# A nanobody against a DUF1844 protein, substitution by substitution

Let's begin with a tyrosine. It sits in a helix, the only one in a site that also takes in small residues, aliphatic side chains and proline-rich loops. The site belongs to our target, a DUF1844 domain-containing protein from a Planctomycetota bacterium.

Here is the target, possibly one domain of the full protein: MSDTVPPATFLNFLSGLASQALMQFGEIPSPITGERAVNPAYARYTVQLLEVLAQKTAGNRSPEEETYLMAMLTDLRSRLELLPPAERP

And here is our starting nanobody: QVQLQESGGGLVQAGGSLRLSCAASGRDFSNNPVGWYRQAPGKERELVATITFFGYTAYADSVRGRFTIARDNAKNTVYLQMNSLNPEDTAVYYCNAYILNVEEGKIERYWGQGTQVTVSS

Modelled complex:
Amino acid sequence: MSDTVPPATFLNFLSGLASQALMQFGEIPSPITGERAVNPAYARYTVQLLEVLAQKTAGNRSPEEETYLMAMLTDLRSRLELLPPAERP
Amino acid sequence: QVQLQESGGGLVQAGGSLRLSCAASGRDFSNNPVGWYRQAPGKERELVATITFFGYTAYADSVRGRFTIARDNAKNTVYLQMNSLNPEDTAVYYCNAYILNVEEGKIERYWGQGTQVTVSS
């Protein structure tokens, strides 16, 4: 049953962050509550982490990693623009 | 074009077991979020189990301890092992996955057609 742990690759790490972002965008239910909820501040933070990773790994990504990361960021950035306004007082 | 296909459903007596499979064609969905859902007649589709790329799993309370979700990346397949089945588990079971469409830069949600599970008393 240990095969449920994915190999430690950059692509798998990026997929994990994308999954976390999707959960924070309300697309995937929380594994704790089983319910969907939008968490705009955390969704923005997770996309910002991906941007930091893009910056810190520039010039050190395979063509597959480059294509995957850029497409993923394209999707997640567009989702940020569609979010309801952050919790504003 | 990604298509998800469930299989392994059927008729089983209460207390029995079934293993459902969800396979993708056209795309490797290893390490993508995958969920199993079910819909009984007259009810809304409900979450049964999920597995994420880090191996986090979650289960509906009604199936915890009886169902196990697992991934076999070599076969590009996600399984739902269902043990100790009871008539309340009767439903059409669906898998879904979130998969990045790299050409369009979009993460898309895909559903299979469903597989019928019927548990007789």

Every structure and binding effect I describe is predicted by computation, not measured. Numbering runs sequentially along each chain, without an antibody scheme.

Initially, the binder's CDR1 and CDR2 meet the target around N12, G16 and S19, while CDR3 reaches from L22 and I28 across to that tyrosine, Y68, and on to D75. Each variant is built from the incumbent, the best design so far, and compared with it.

## L100->I

We can annotate L100->I as affinity-neutral in the prediction. In CDR3, leucine rests against the target's Y68, A71 and M72. Isoleucine gives up A71, while the binder's V102 picks up Y68. Either hydrophobic shape seems acceptable, and the incumbent stays.

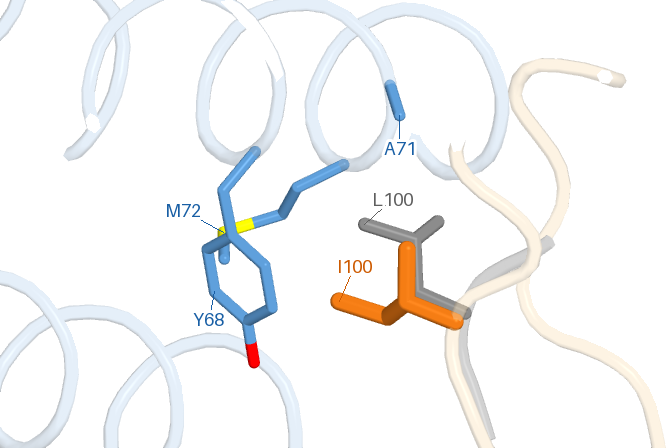
L100->I beside the target's Y68, A71 and M72, with the old side chain gray, the new one orange and target residues blue. Each close-up shows one of several predicted models, with close polar atoms joined by dashes; the description keeps to bonds found in a majority of the models.

## F54->Y

F54->Y, compared with the incumbent, is predicted to preserve affinity. This CDR2 phenylalanine lies against the target's G16, whereas tyrosine only grazes P6. The added hydroxyl finds no evident partner, and we keep phenylalanine.

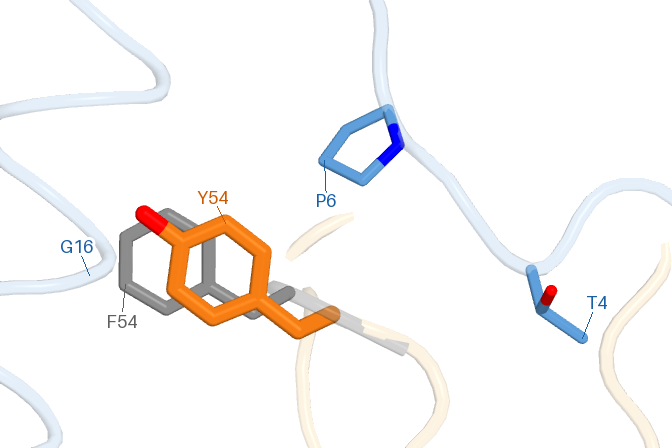
F54->Y with the target's T4, P6 and G16.

## F29->L

For F29->L, predicted binding moves upward. Neither side chain at this CDR1 position holds a steady contact with the target. Elsewhere, the binder's T50 settles against the target's P29, and Y98 adds a hydrogen bond to E27. Perhaps the smaller residue lets the loops sit differently, but that is an inference. This variant becomes the incumbent.

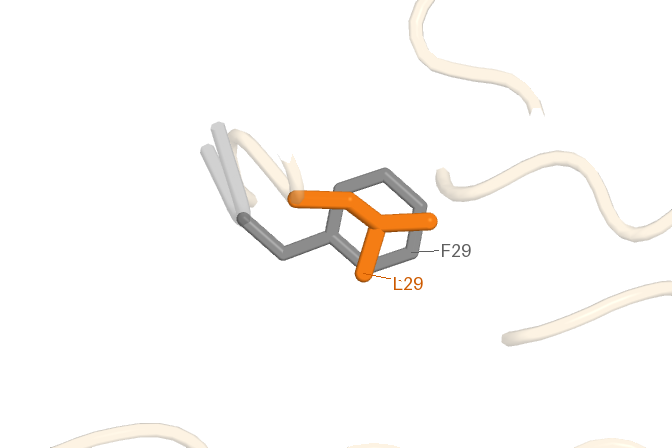
F29->L, with no target residue close enough to be drawn.

## G105->S

The prediction marks G105->S as affinity-enhancing. In CDR3, glycine makes a backbone-to-backbone hydrogen bond with the target's D75. Serine instead nestles against A71 and T74, and Y98's recently added bond to E27 drops out. A small side chain fitted against the helix apparently outweighs those losses. We carry S105 forward alongside L29.

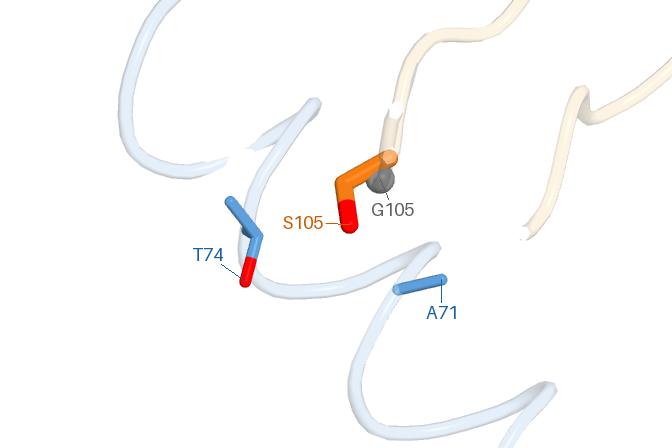
G105->S against the target's A71 and T74.

## F54->Y, revisited

Against the present incumbent, F54->Y is predicted to enhance affinity. By now the CDR2 phenylalanine has no steady contact, and tyrosine stacks against the target's P6, as aromatic rings often do with proline. The binder's S30 also reaches P6, F53 meets S19, and N31's backbone bonds to S19, though A58 leaves P31.

Notice that the same substitution made no clear difference earlier, so its value seems to depend on its surroundings. Y54 joins the incumbent.

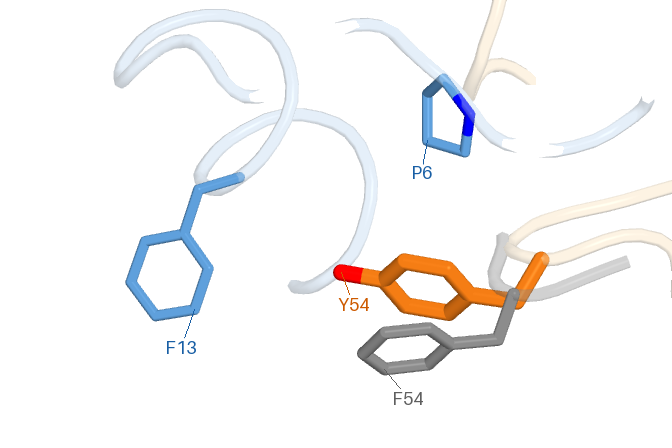
F54->Y with the target's P6 and F13.

## V102->A

With V102->A, the predicted direction is downward. This CDR3 valine leans on the target's T67, while alanine merely brushes T67 and A71. The framework's N73 also loses its packing with the target's T4. A single methyl is probably too short here, so valine stays.

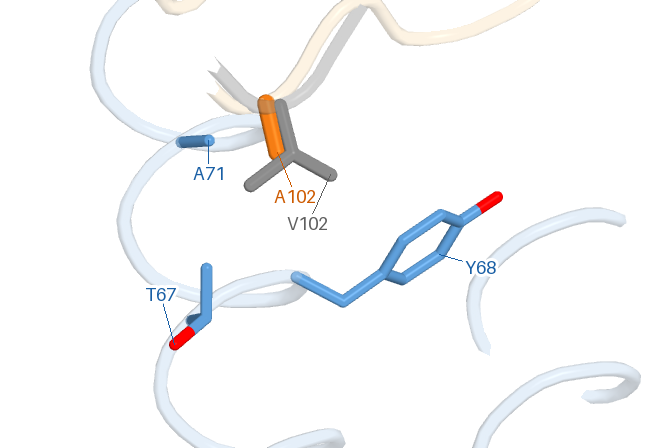
V102->A near the target's T67, Y68 and A71.

## N32->L

N32->L comes out as strongly affinity-reducing in the model. The CDR1 asparagine only skims the target's S15 and S19, and leucine has no steady contact. Yet the pose shifts: the binder's S30 and N31 leave P6, and N31 loses its bond to the backbone of N12. I suspect the polar side chain helps shape the loop. We keep it.

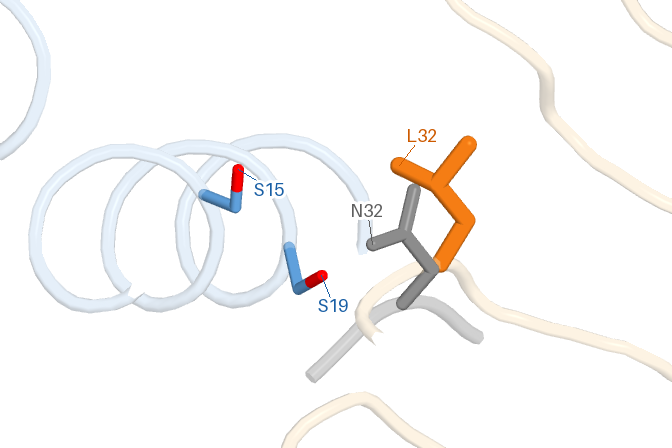
N32->L near the target's S15 and S19.

## S30->K

Relative to the incumbent, S30->K is predicted to reduce affinity. Serine, in CDR1, tucks against the target's P6, but lysine just grazes N12. The binder's A58 regains P31, while N31, T50 and N73 lose packing on P6, P29 and T4 respectively. A long, charged side chain seems ill suited beside this proline, and we set it aside.

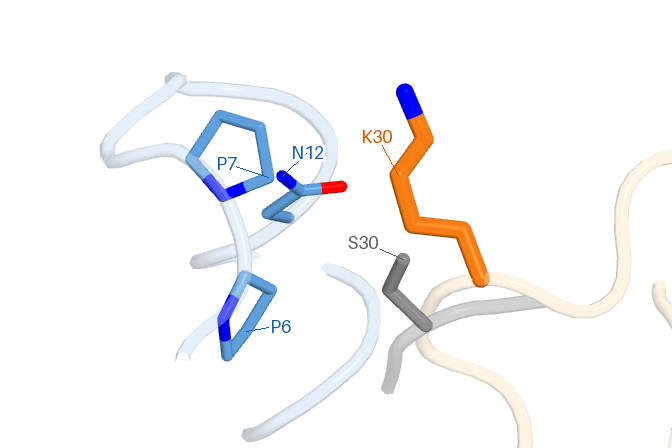
S30->K with the target's P6, P7 and N12.

## Y98->S

For Y98->S, predicted binding falls sharply. In the incumbent, this CDR3 tyrosine packs against the target's L22, E27 and I28 and hydrogen-bonds to both the backbone and side chain of E27. Serine hardly reaches L22 and I28, and other contacts go too, including the bond from the framework's Y37 to the target's R36. Serine has a hydroxyl, but presumably needs the ring to fill the space and deliver it. Tyrosine stays.

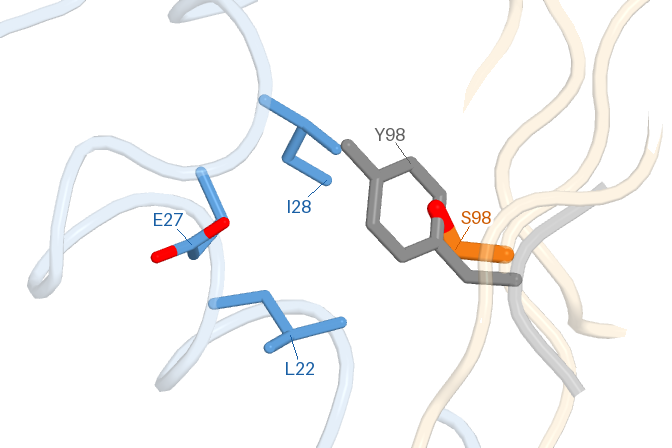
Y98->S with the target's L22, E27 and I28.

## K106->R

The computed verdict on K106->R is affinity-neutral. Both cationic side chains make only glancing contact from CDR3 with the target's D75, so the opposite charges yield no firm salt bridge. The binder's N73 loses its packing on T4 here too, which suggests that this loss alone explains little. We retain lysine.

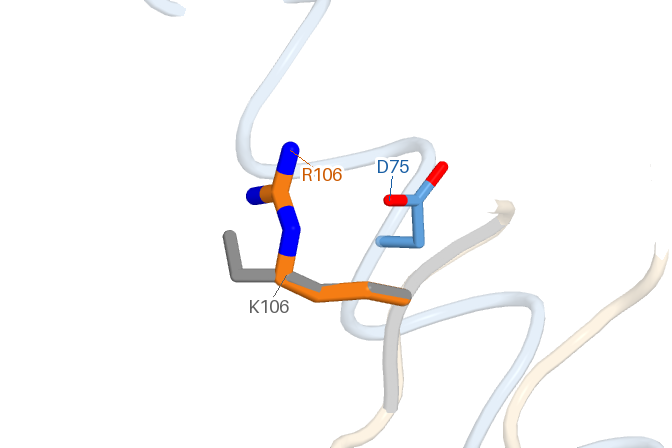
K106->R near the target's D75.

## L100->A

L100->A is expected to weaken binding compared with the incumbent. Of the target's Y68, A71 and M72, alanine keeps only Y68. The binder's R27 and V102 gain contacts on that helix, while S105 loses A71. Since isoleucine was tolerated, hydrophobic bulk seems to matter more than exact branching. Leucine remains.

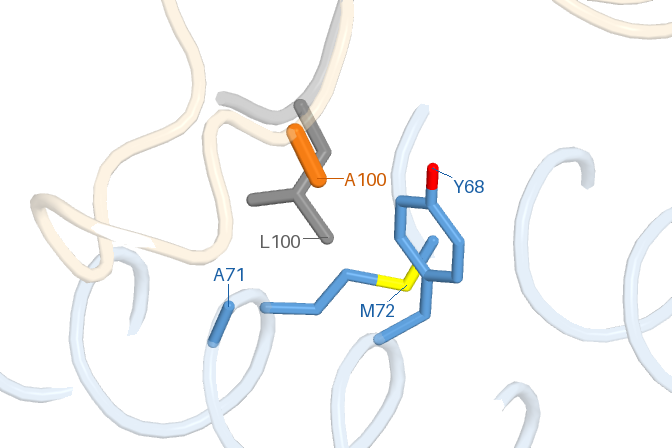
L100->A beside the target's Y68, A71 and M72.

## P33->V

The predicted trend for P33->V is steeply downward. This CDR1 proline touches the target's S19 and I28, and valine keeps only I28. The binder's N31 and A58 gain contacts, but F53 loses S19 and Q20, and Y37 loses its bond to R36. Proline's ring probably supplies both a close fit and a constrained backbone, so we leave it in place.

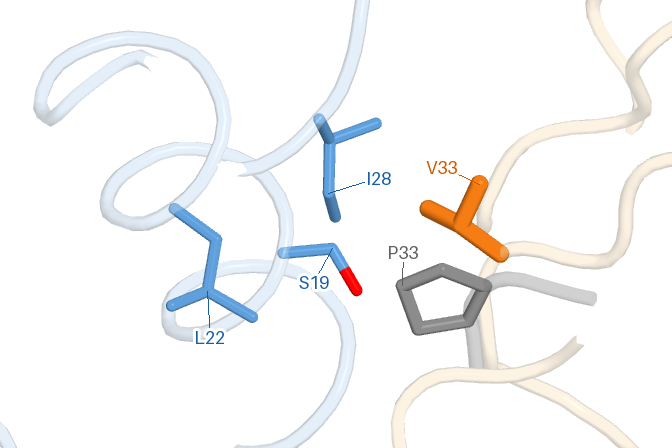
P33->V with the target's S19, L22 and I28.

## Y56->V

We label Y56->V strongly affinity-reducing, as modelled. The CDR2 tyrosine lies against the target's P31, with which valine makes no steady contact. The binder's A58 reaches that proline instead, but S30 loses P6, F53 loses M23, and N31's backbone bond to S19 disappears. Valine seems to lack the reach and flat face needed. The incumbent stands.

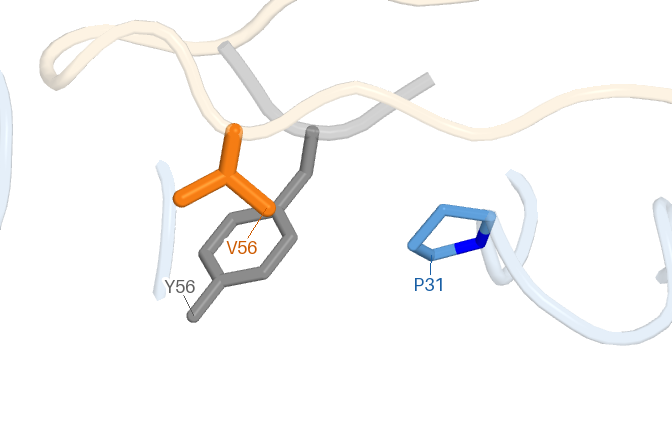
Y56->V near the target's P31.

## V102->F

Set against the incumbent, V102->F is predicted to reduce affinity greatly. Phenylalanine keeps this CDR3 position's contact with the target's T67 and adds Y68, while the binder's N73 loses packing on T4. Those contacts don't explain so large a drop, though crowding is possible. With alanine also disfavored, we stay with the mid-sized valine.

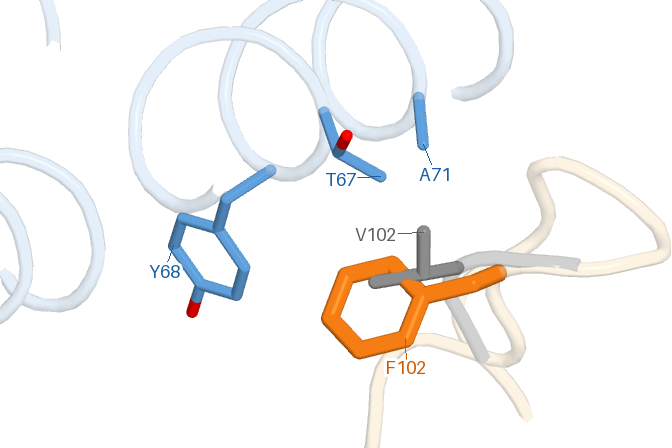
V102->F against the target's T67, Y68 and A71.

## N31->D

With N31->D, predicted binding heads sharply downward. The CDR1 asparagine packs against the target's P6 and N12, hydrogen-bonds to N12's backbone, and bonds to S19 through its own backbone. With aspartate, the model cannot place the binder with confidence. We can only infer that replacing an amide donor with a negative charge is costly in this snug spot. Asparagine stays.

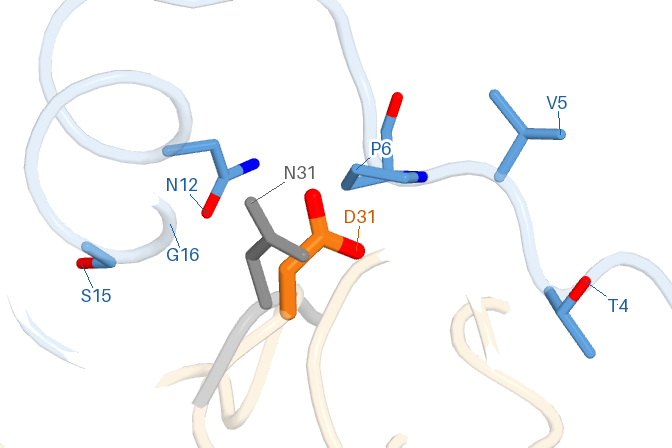
N31->D, laid onto the earlier design's pose, with the target's T4, V5, P6, N12, S15 and G16.

## Y56->F

Y56->F earns a prediction of affinity-neutral. Phenylalanine still rests on the target's P31, although the binder's F53 loses M23. Taken with the valine variant, this suggests that CDR2 needs the ring here and can spare the hydroxyl. With no clear gain, we keep tyrosine.

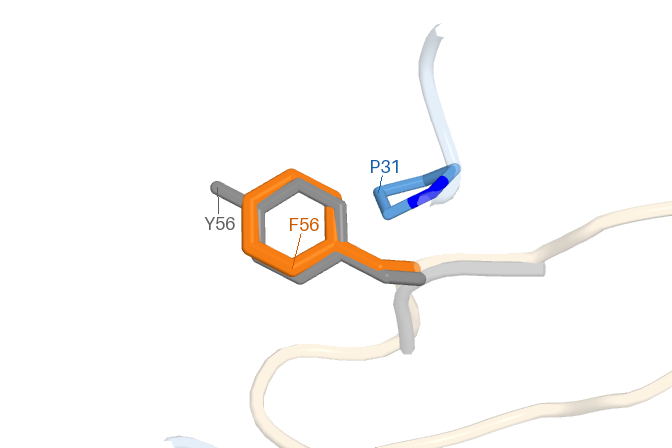
Y56->F against the target's P31.

## F53->V

F53->V, compared with the incumbent, is predicted to lower affinity. This CDR2 phenylalanine spans the target's G16, S19, Q20 and M23. With valine the pose shifts, and the side chain sits on N12, S15 and G16. The binder's N31 and Y54 form new hydrogen bonds, but S30 and N31 leave P6, and N31's bond to N12 breaks. The ring likely fills the hollow left by the target's glycine and holds the pose. We keep phenylalanine.

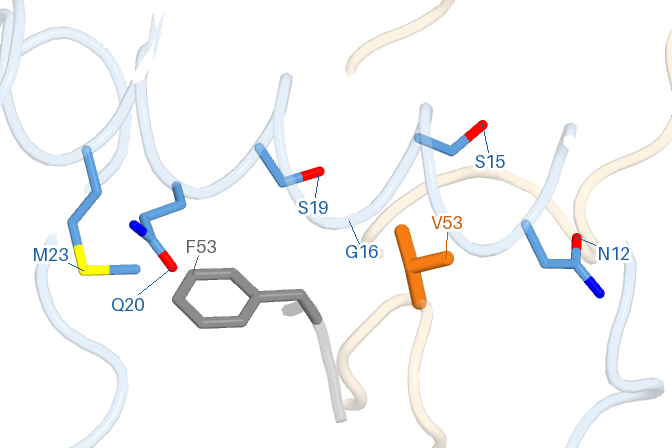
F53->V with the target's N12, S15, G16, S19, Q20 and M23.

## What this target asks of a binder

Our best design carries F29->L, G105->S and F54->Y. It is predicted to bind far better than the start, with a moderately confident interface.

Its sequence is: QVQLQESGGGLVQAGGSLRLSCAASGRDLSNNPVGWYRQAPGKERELVATITFYGYTAYADSVRGRFTIARDNAKNTVYLQMNSLNPEDTAVYYCNAYILNVEESKIERYWGQGTQVTVSS

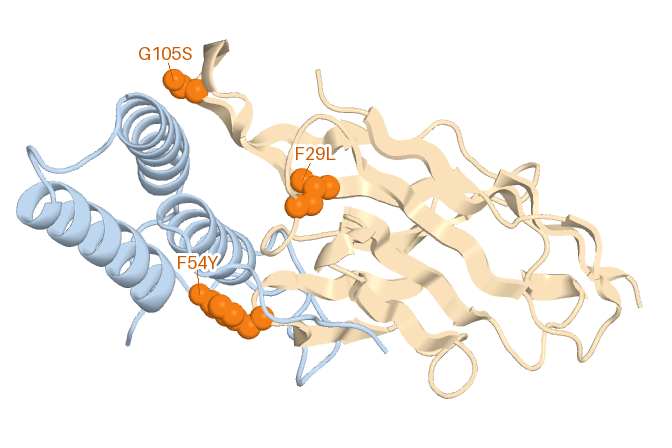
The whole final complex, with the target pale blue, the binder pale orange and side chains that differ from the start as orange spheres.

The predictions favor aromatic side chains at several binder positions: F53 over the target's G16 to M23 stretch, tyrosine or phenylalanine at 56 against P31, and Y98 at L22, E27 and I28. Y54 against P6 helps too, but only once L29 and S105 are present.

In CDR1, they favor leucine at 29, a small serine at 30, the neutral amides of N31 and N32, and proline at 33. Along the target's Y68 helix, they favor binder side chains of the right size: leucine or isoleucine at 100, valine at 102 and serine at 105. The binder's I107, Y37 and N73 also make hydrogen bonds to the target, but no variant tests them.

What the predictions disfavor is adding charge at 30 or 31, putting leucine at 32 or valine at 33, trading the rings at 53, 56 or 98 for small side chains, trimming 100 or 102 to alanine, and enlarging 102 to phenylalanine.